Substitutions in a minibinder for a DUF1064 domain-containing protein

The target is a DUF1064 domain-containing protein from Pseudomonadota.

Target sequence: MQALGRLPPGKMNRTEARFASHLDALMTTGDLLWWRFEAIKLTLAKNTTITVDFATLPASGLLTMIDVKGSKAIYTDDARAKMKIAADIFPFVFQVAYPKDKGAGWRIETIHA

Starting binder: QKIKPLEDVDDDDFDKYIEAPIIVLTAMGLISSSMKEELLKQAKKERKKGIGKIIVKVRDENGEEITLTFYLNKKNQLVLIIN

In silico complex, binder last:
């Protein structure tokens, strides 16, 4: 299980690295079974793809693809639209995570088709 | 989102529903890319049983058989169970 959390050091920005630490804590508690950074590219249409920041398997069994943004303002309408298209095509849970305005922690928004 | 029982989707949609978890399992290192086609073939065979679940079997590094079960729940979300 832990071997699936391998991350190439030079690929994560600061916010992604902090989220990876959050995922590692969930691995330790057993709430998360697997995760991997930028392991999956999804084809939405000819010449249109997204690369998911984190692919995860929670203890629930619900495969969950998570994009991480530094703030809600960075999450553009175009990025949200691509996530909605992905959610319509693929039977995964899709989420966007961004840091809370105050304190340590994450806001998780589930993207529905 | 309407619930689509896995056995009721057409062949093109079924391939997408099965390739997605195979892609994820490959990326997570549970299966190799060389096993993809055989697991898709297994999944299509399981579809003909009409029970709504896809059951595939892999062997871990100790030779122990691991059973991967996946299905769509009532919210049309893929659930993966490892035994």
């Amino acid at each position: 299980m832990q071997a699936l959390g391998r991350l190439p050091p030079g690929k994560m920005n600061r916010t992604e690295a902090r989220f990876a630490s959050h995922l590692d804590a969930l691995m330790t508690t057993g709430d998360l079974l697997w995760w991997r950074f930028e392991a999956i590219k999804l084809t939405l249409a000819k010449n249109t793809t997204i690369t998911v920041d984190f692919a995860t398997l929670p203890a629930s069994g619900l495969l969950t693809m998570i994009d991480v943004k530094g703030s809600k303002a960075i999450y553009t309408d175009d990025a949200r639209a691509k996530m909605k298209i992905a959610a319509d095509i693929f039977p995964f849970v899709f989420q966007v995570a961004y840091p809370k305005d105050k304190g340590a922690g994450w806001r998780i928004e589930t993207i529905h088709a | 989102q309407k619930i689509k029982p896995l056995e009721d989707v057409d062949d093109d949609d079924f391939d997408k529903y099965i390739e997605a978890p195979i892609i994820v399992l490959t990326a997570m290192g549970l299966i190799s890319s060389s096993m993809k086609e055989e697991l898709l073939k297994q999944a299509k065979k399981e579809r003909k049983k009409g029970i709504g679940k896809i059951i595939v079997k892999v062997r871990d590094e100790n030779g122990e058989e691991i059973t991967l079960t996946f299905y769509l729940n009532k919210k049309n979300q893929l659930v993966l169970i490892i035994n």

Every structure here is predicted, and every statement about binding is inferred from those models rather than measured.

Mutant 1. L25I changes a residue in the binder's first helix that has no stable contact with the target. Against the starting design, which is the first incumbent, the substitution is computed to be probably unfavorable and is not kept. I25 does not engage the target either, and binder A27 loses contact with target I40. Isoleucine branches close to the backbone and suits helices less well than leucine, so any cost may be indirect.

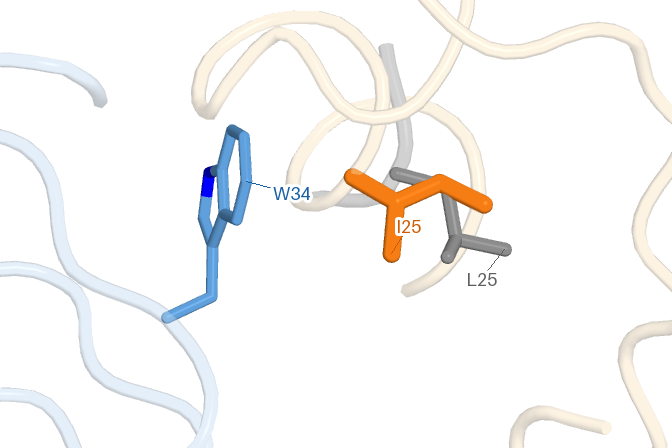
Binder substitution L25I beside target W34, with the old side chain in gray, the new one in orange and target residues in blue. Throughout, dashed lines are the polar contacts of just the one model drawn; only those that persist from model to model count as bonds in the text.

Mutant 2. M28E replaces a methionine in the same helix that lies against target W34, A55 and T56. The change is predicted to be very harmful, and M28 stays. The model cannot place this mutant on the target with confidence. A likely reason is that methionine fits flexibly against a largely nonpolar surface, where a carboxylate would give up water with little in return.

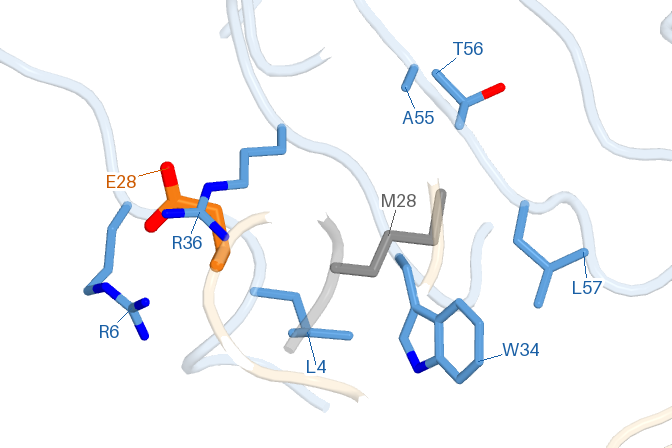
M28E laid onto the earlier design's pose, with target residues including W34, A55, T56 and L57.

Mutant 3. L80H alters the binder's third strand, where leucine touches target L57 and L63 and forms a backbone hydrogen bond with target G61. The substitution is computed to be strongly unfavorable and is dropped. No reliable binding arrangement emerges. Histidine retains the backbone groups for that bond, so the fault probably lies in setting a flat, polar ring against leucines.

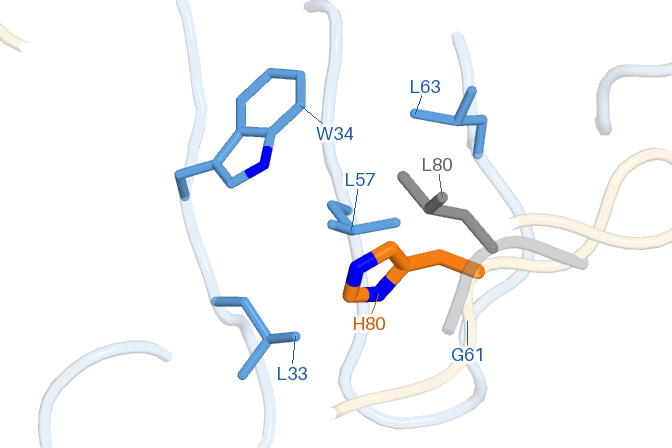
L80H with target L33, W34, L57, G61 and L63.

Mutant 4. L80K puts lysine at the same site, in place of the leucine that meets target L57 and L63. This is predicted to be very harmful, and the incumbent stands. The position of the binder is again uncertain. Lysine's hydrocarbon stem apparently cannot substitute for a compact, branched side chain when it also brings a charge to a nonpolar patch.

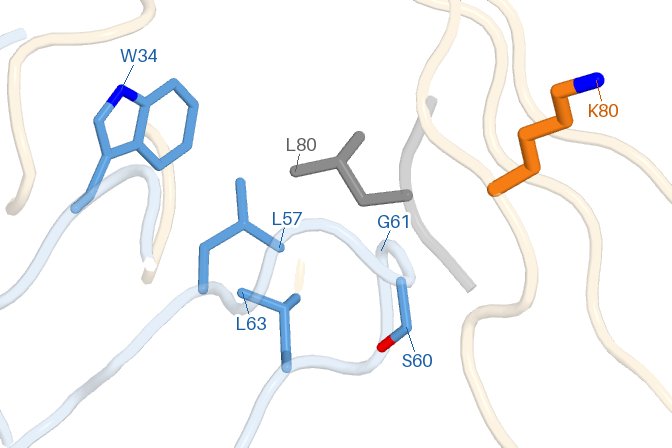
L80K laid onto the earlier design's pose, with target W34, L57, S60, G61 and L63.

Mutant 5. L80R exchanges that leucine, with its contacts to target L57 and L63, for arginine. The result is computed to be strongly unfavorable, so L80 remains. This mutant also lacks a dependable docking geometry. Histidine, lysine and arginine differ in shape but are all polar, which suggests that the site needs hydrophobic character.

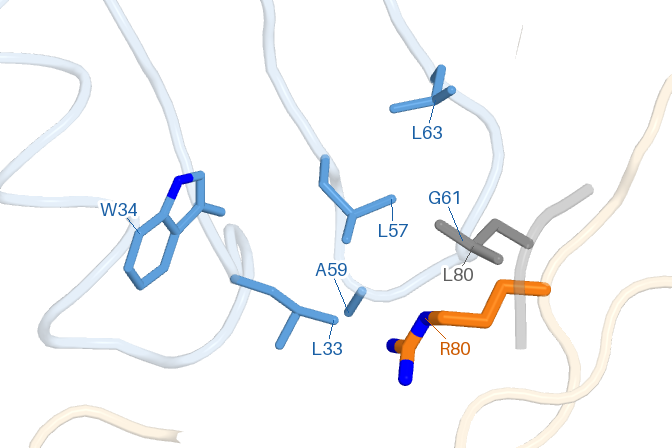
L80R with target residues including W34, L57, G61 and L63.

Mutant 6. A20M lengthens a small side chain in the binder's first helix that rests against target P91 and F92. Predicted to be very harmful, the substitution is discarded. The model offers no trustworthy complex. Since both residues are nonpolar, size is the likelier problem: alanine lets the helix approach the target loop closely, and methionine may hold it away.

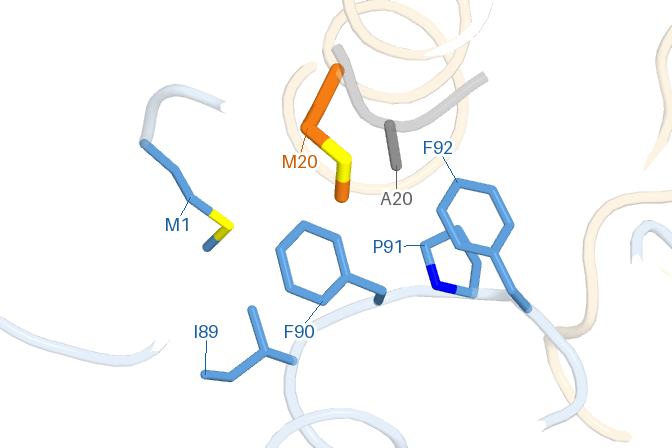
A20M with target M1, I89, F90, P91 and F92.

Mutant 7. L25D places aspartate at the binder helix position where leucine has no lasting target contact. It is computed to be strongly unfavorable and is not retained. The binder can no longer be positioned reliably. Interface contacts do not explain this, but leucine may support the binder's own fold. That would fit both a probable cost for isoleucine, which stays nonpolar, and a large one for aspartate, a charged residue that forms helices poorly.

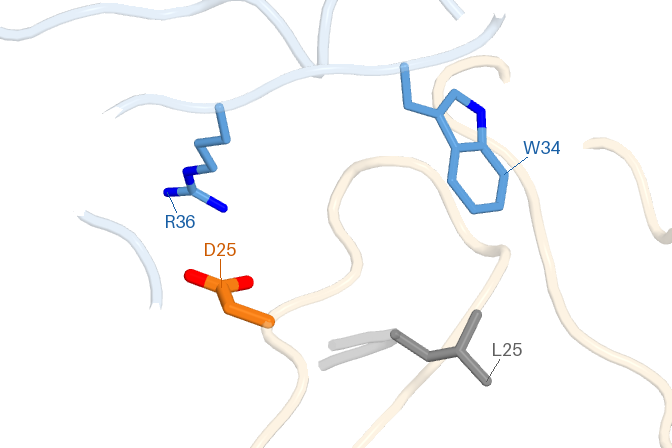
L25D laid onto the earlier design's pose, with target W34 and R36.

Mutant 8. A27E changes a binder helix residue that touches target A39 and I40 and hydrogen-bonds through its backbone to target R36. The substitution is predicted to be very helpful, and this mutant becomes the incumbent. The binder shifts on the target, and E27 lies against target W34. Binder A20 gains contact with target I40, while binder V24 leaves target I40 and F92. Glutamate's methylene groups can cover part of the tryptophan, and its charge may complement nearby target R36, although the benefit could also come from reseating the whole helix.

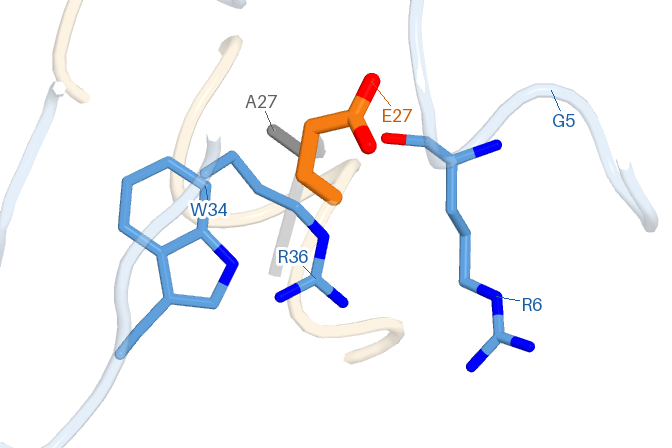
A27E, with the old binder laid onto the new pose and target G5, R6, W34 and R36 drawn.

Mutant 9. Working from the E27 incumbent, Y17L replaces a tyrosine in the first helix that touches target P91. The change is computed to be unfavorable, and Y17 is kept. Leucine still reaches P91, but further along the helix binder A20 loses target I40, binder P21 loses target F92, and binder V24 loses target L63. The aromatic ring may help set the position of the helix in a way that leucine does not.

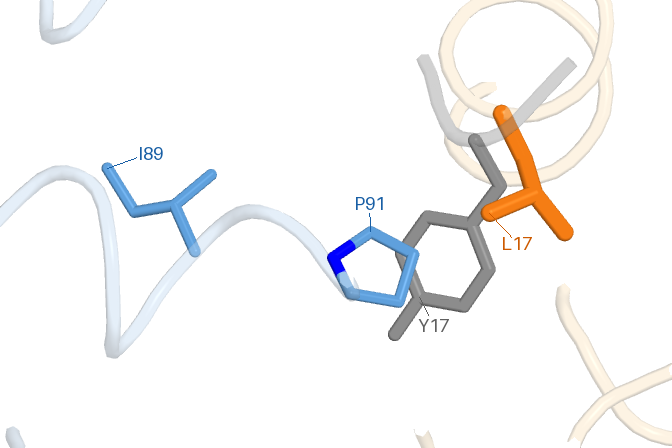
Y17L with target I89 and P91.

Mutant 10. Y17F removes only the hydroxyl from the tyrosine that meets target P91. This is predicted to be harmless, with no clear gain, so the incumbent is unchanged. F17 has no persistent target contact, while binder I23 picks up target I40 and binder L80 picks up target L57. Leucine keeps the proline contact and fares worse, whereas phenylalanine loses it at no evident cost. The ring itself therefore seems to matter more than either that contact or the hydroxyl.

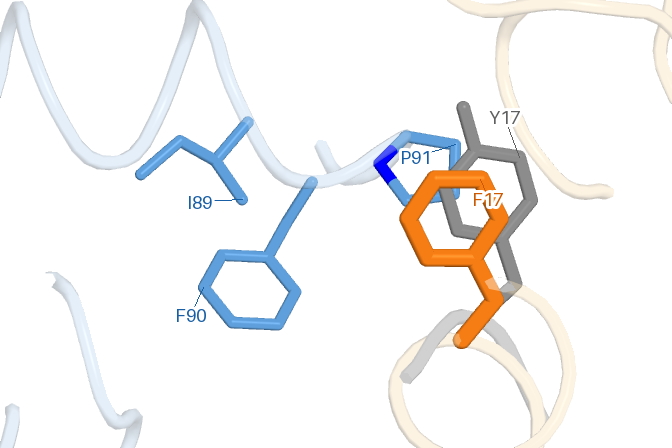
Y17F with target I89, F90 and P91.

Mutant 11. E27N swaps the binder glutamate lying against target W34 for a shorter, uncharged amide. The substitution is computed to be unfavorable, and E27 stays. In a shifted complex, N27 hydrogen-bonds to the backbone of target G5 and A39, bonds through its own backbone to target R6, and touches target R6, A39 and I40. Binder V24 trades target W34 for I40, M65 and F92, while binder A20 loses target I40 and binder M28 loses target L57. Like the original alanine, asparagine sits by A39 and I40 and carries no charge. Glutamate's reach and charge appear to be worth more than these new hydrogen bonds.

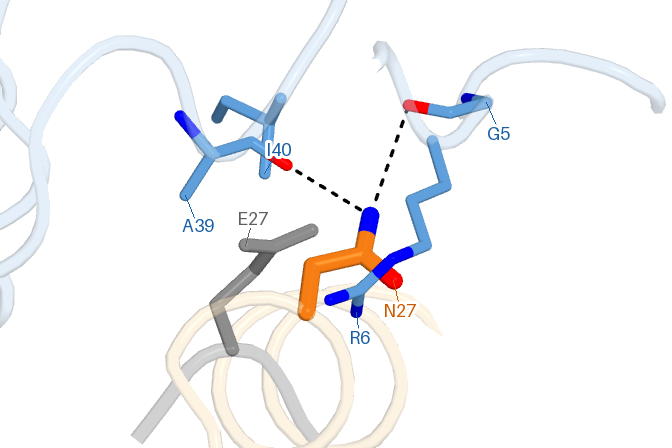
E27N, with the old binder laid onto the new pose and target G5, R6, A39 and I40 drawn.

Mutant 12. N76W puts a large aromatic residue in the binder's third strand, where asparagine only grazes target P91. The effect is computed to be neutral, and the substitution is not adopted. Tryptophan likewise just brushes P91, though the binder moves. Binder K16, P21 and V24 gain target I89, P91 and F92, respectively, while binder A20 loses target I40 and F92 and binder V24 loses target W34. The added bulk seems to find little to cover, and the other changes may cancel.

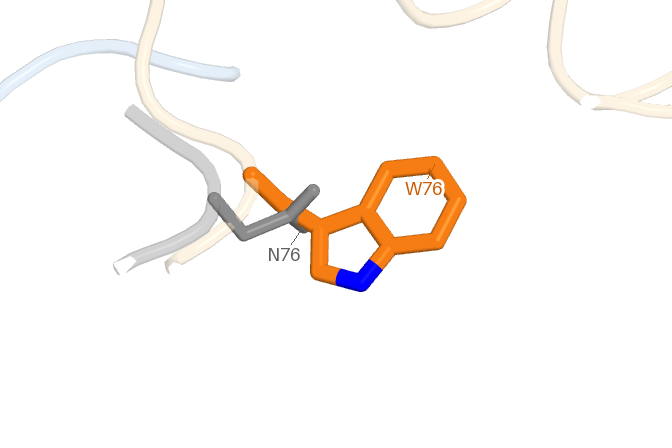
N76W, with no target residue close enough to be drawn.

Mutant 13. V24F enlarges a binder helix residue that contacts target W34 and L63 in the incumbent. It is predicted to be harmless but no improvement, so V24 remains. The binder repositions, and the ring meets target L4, G5, R6 and I40. Binder L25 now reaches target L63, binder M28 reaches target I40, and binder L30 reaches target W34. Meanwhile binder A20 leaves target I40 and F92, and binder E27 leaves target W34. This fairly broad surface apparently accepts a larger hydrophobic group by exchanging one set of contacts for a comparable one.

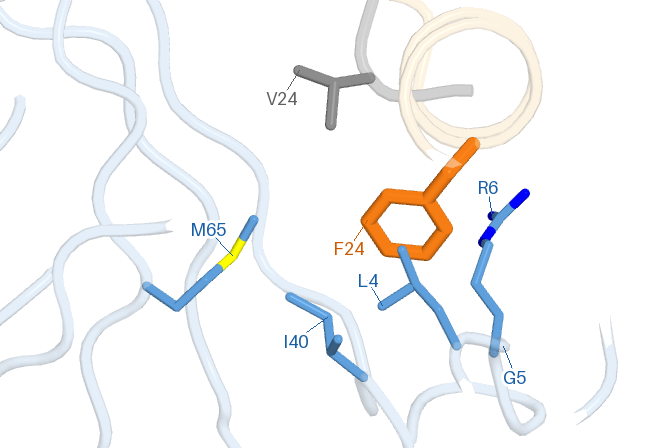
V24F, with the old binder laid onto the new pose and target L4, G5, R6, I40 and M65 drawn.

Mutant 14. M28I replaces the binder methionine, which now lies against target W34 and L57. The change is computed to be unfavorable and is set aside. In an altered arrangement, I28 keeps W34 but meets target A39 and I40 instead of L57. The rest of the helix moves much as in mutant 12, with binder A20 losing target I40 and F92. Taken with M28E, this suggests that nonpolar character is needed here but is not enough, and that methionine's length and flexibility also count.

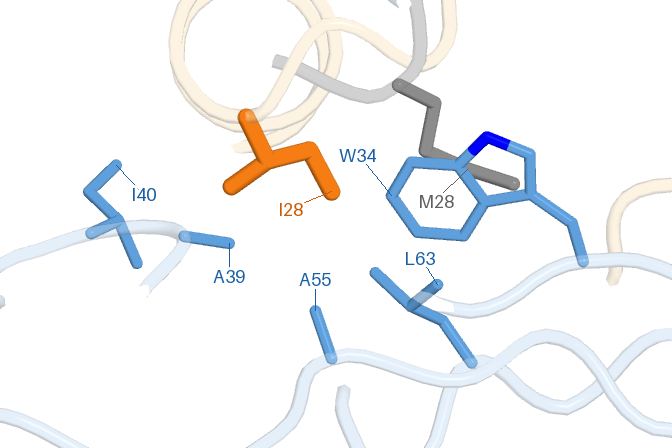
M28I, with the old binder laid onto the new pose and target W34, A39, I40, A55 and L63 drawn.

Mutant 15. L72I changes a leucine in the binder's second strand that touches target P91. The substitution is predicted to be helpful and joins A27E in a new incumbent. I72 keeps the proline contact, and binder I3, in a loop near the N terminus, now meets target I89, F90 and P91. Isoleucine is well suited to strands, and its shape may let I3 settle alongside it, extending the nonpolar cover over this part of the target.

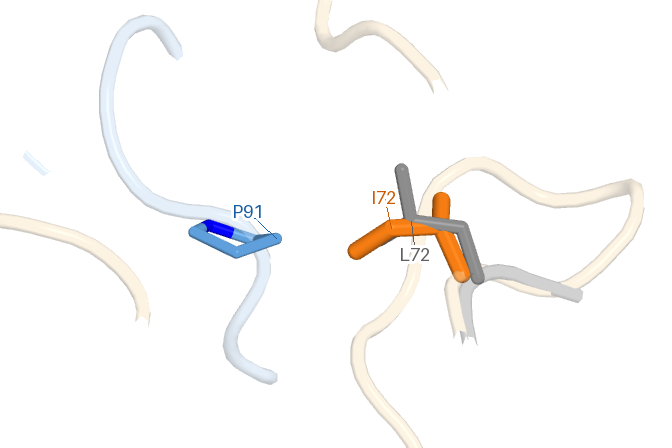
L72I with target P91.

Mutant 16. D13I replaces an aspartate in the binder's first helix that makes no regular contact with the target. Compared with the incumbent, it is computed to be neutral and is not carried forward. I13 also stays clear of the target, so its hydrophobic surface presumably has nothing there to pair with.

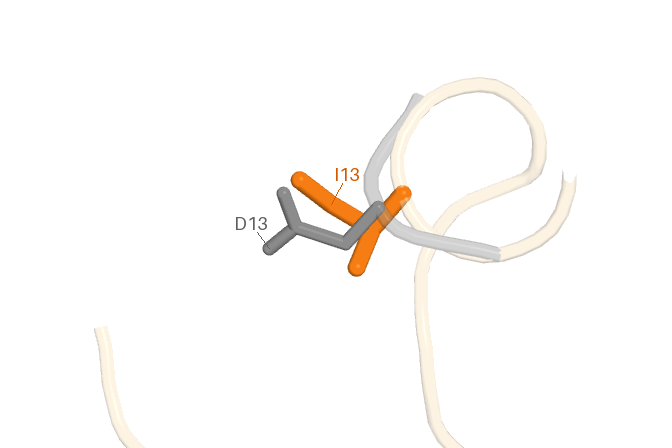
D13I, with no target residue close enough to be drawn.

The best design overall is mutant 15, which carries A27E and L72I. It is computed to be much more favorable than the start, and its interface is predicted with confidence.

Final binder: QKIKPLEDVDDDDFDKYIEAPIIVLTEMGLISSSMKEELLKQAKKERKKGIGKIIVKVRDENGEEITLTFYINKKNQLVLIIN

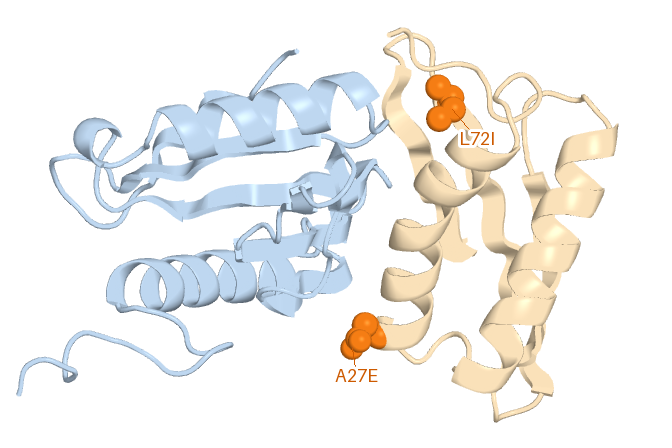
The whole final complex, with the target in pale blue, the binder in pale orange and the side chains that differ from the start as orange spheres.

The predictions favor a binder that covers two adjoining nonpolar regions of this target. At target I89 through F92, binder I3, K16, Y17, A20, P21, I72 and L78 supply the contacts. Here the models prefer a small residue at binder position 20, an aromatic ring at 17 and isoleucine over leucine at 72. At target W34, L57 and L63, binder V24 and M28 provide much of the cover. Position 28 does best with a long, flexible, nonpolar side chain, while 24 accepts valine or phenylalanine.

The favored polar interactions are specific. Binder E27 lies against target W34 and, in the final model, forms a salt bridge with target R36. The binder's third strand makes backbone hydrogen bonds from L78 to target P91 and from L80 to target G61. Leucine is preferred at 80, even though its side-chain contacts do not persist in the final model, and at 25, away from the interface.

The predictions argue against polar or positive residues at binder position 80, acidic residues at 25 and 28, and a long side chain at 20. They show no reward for extra hydrophobic surface at 13 or 76, or for new hydrogen bonds bought by giving up E27.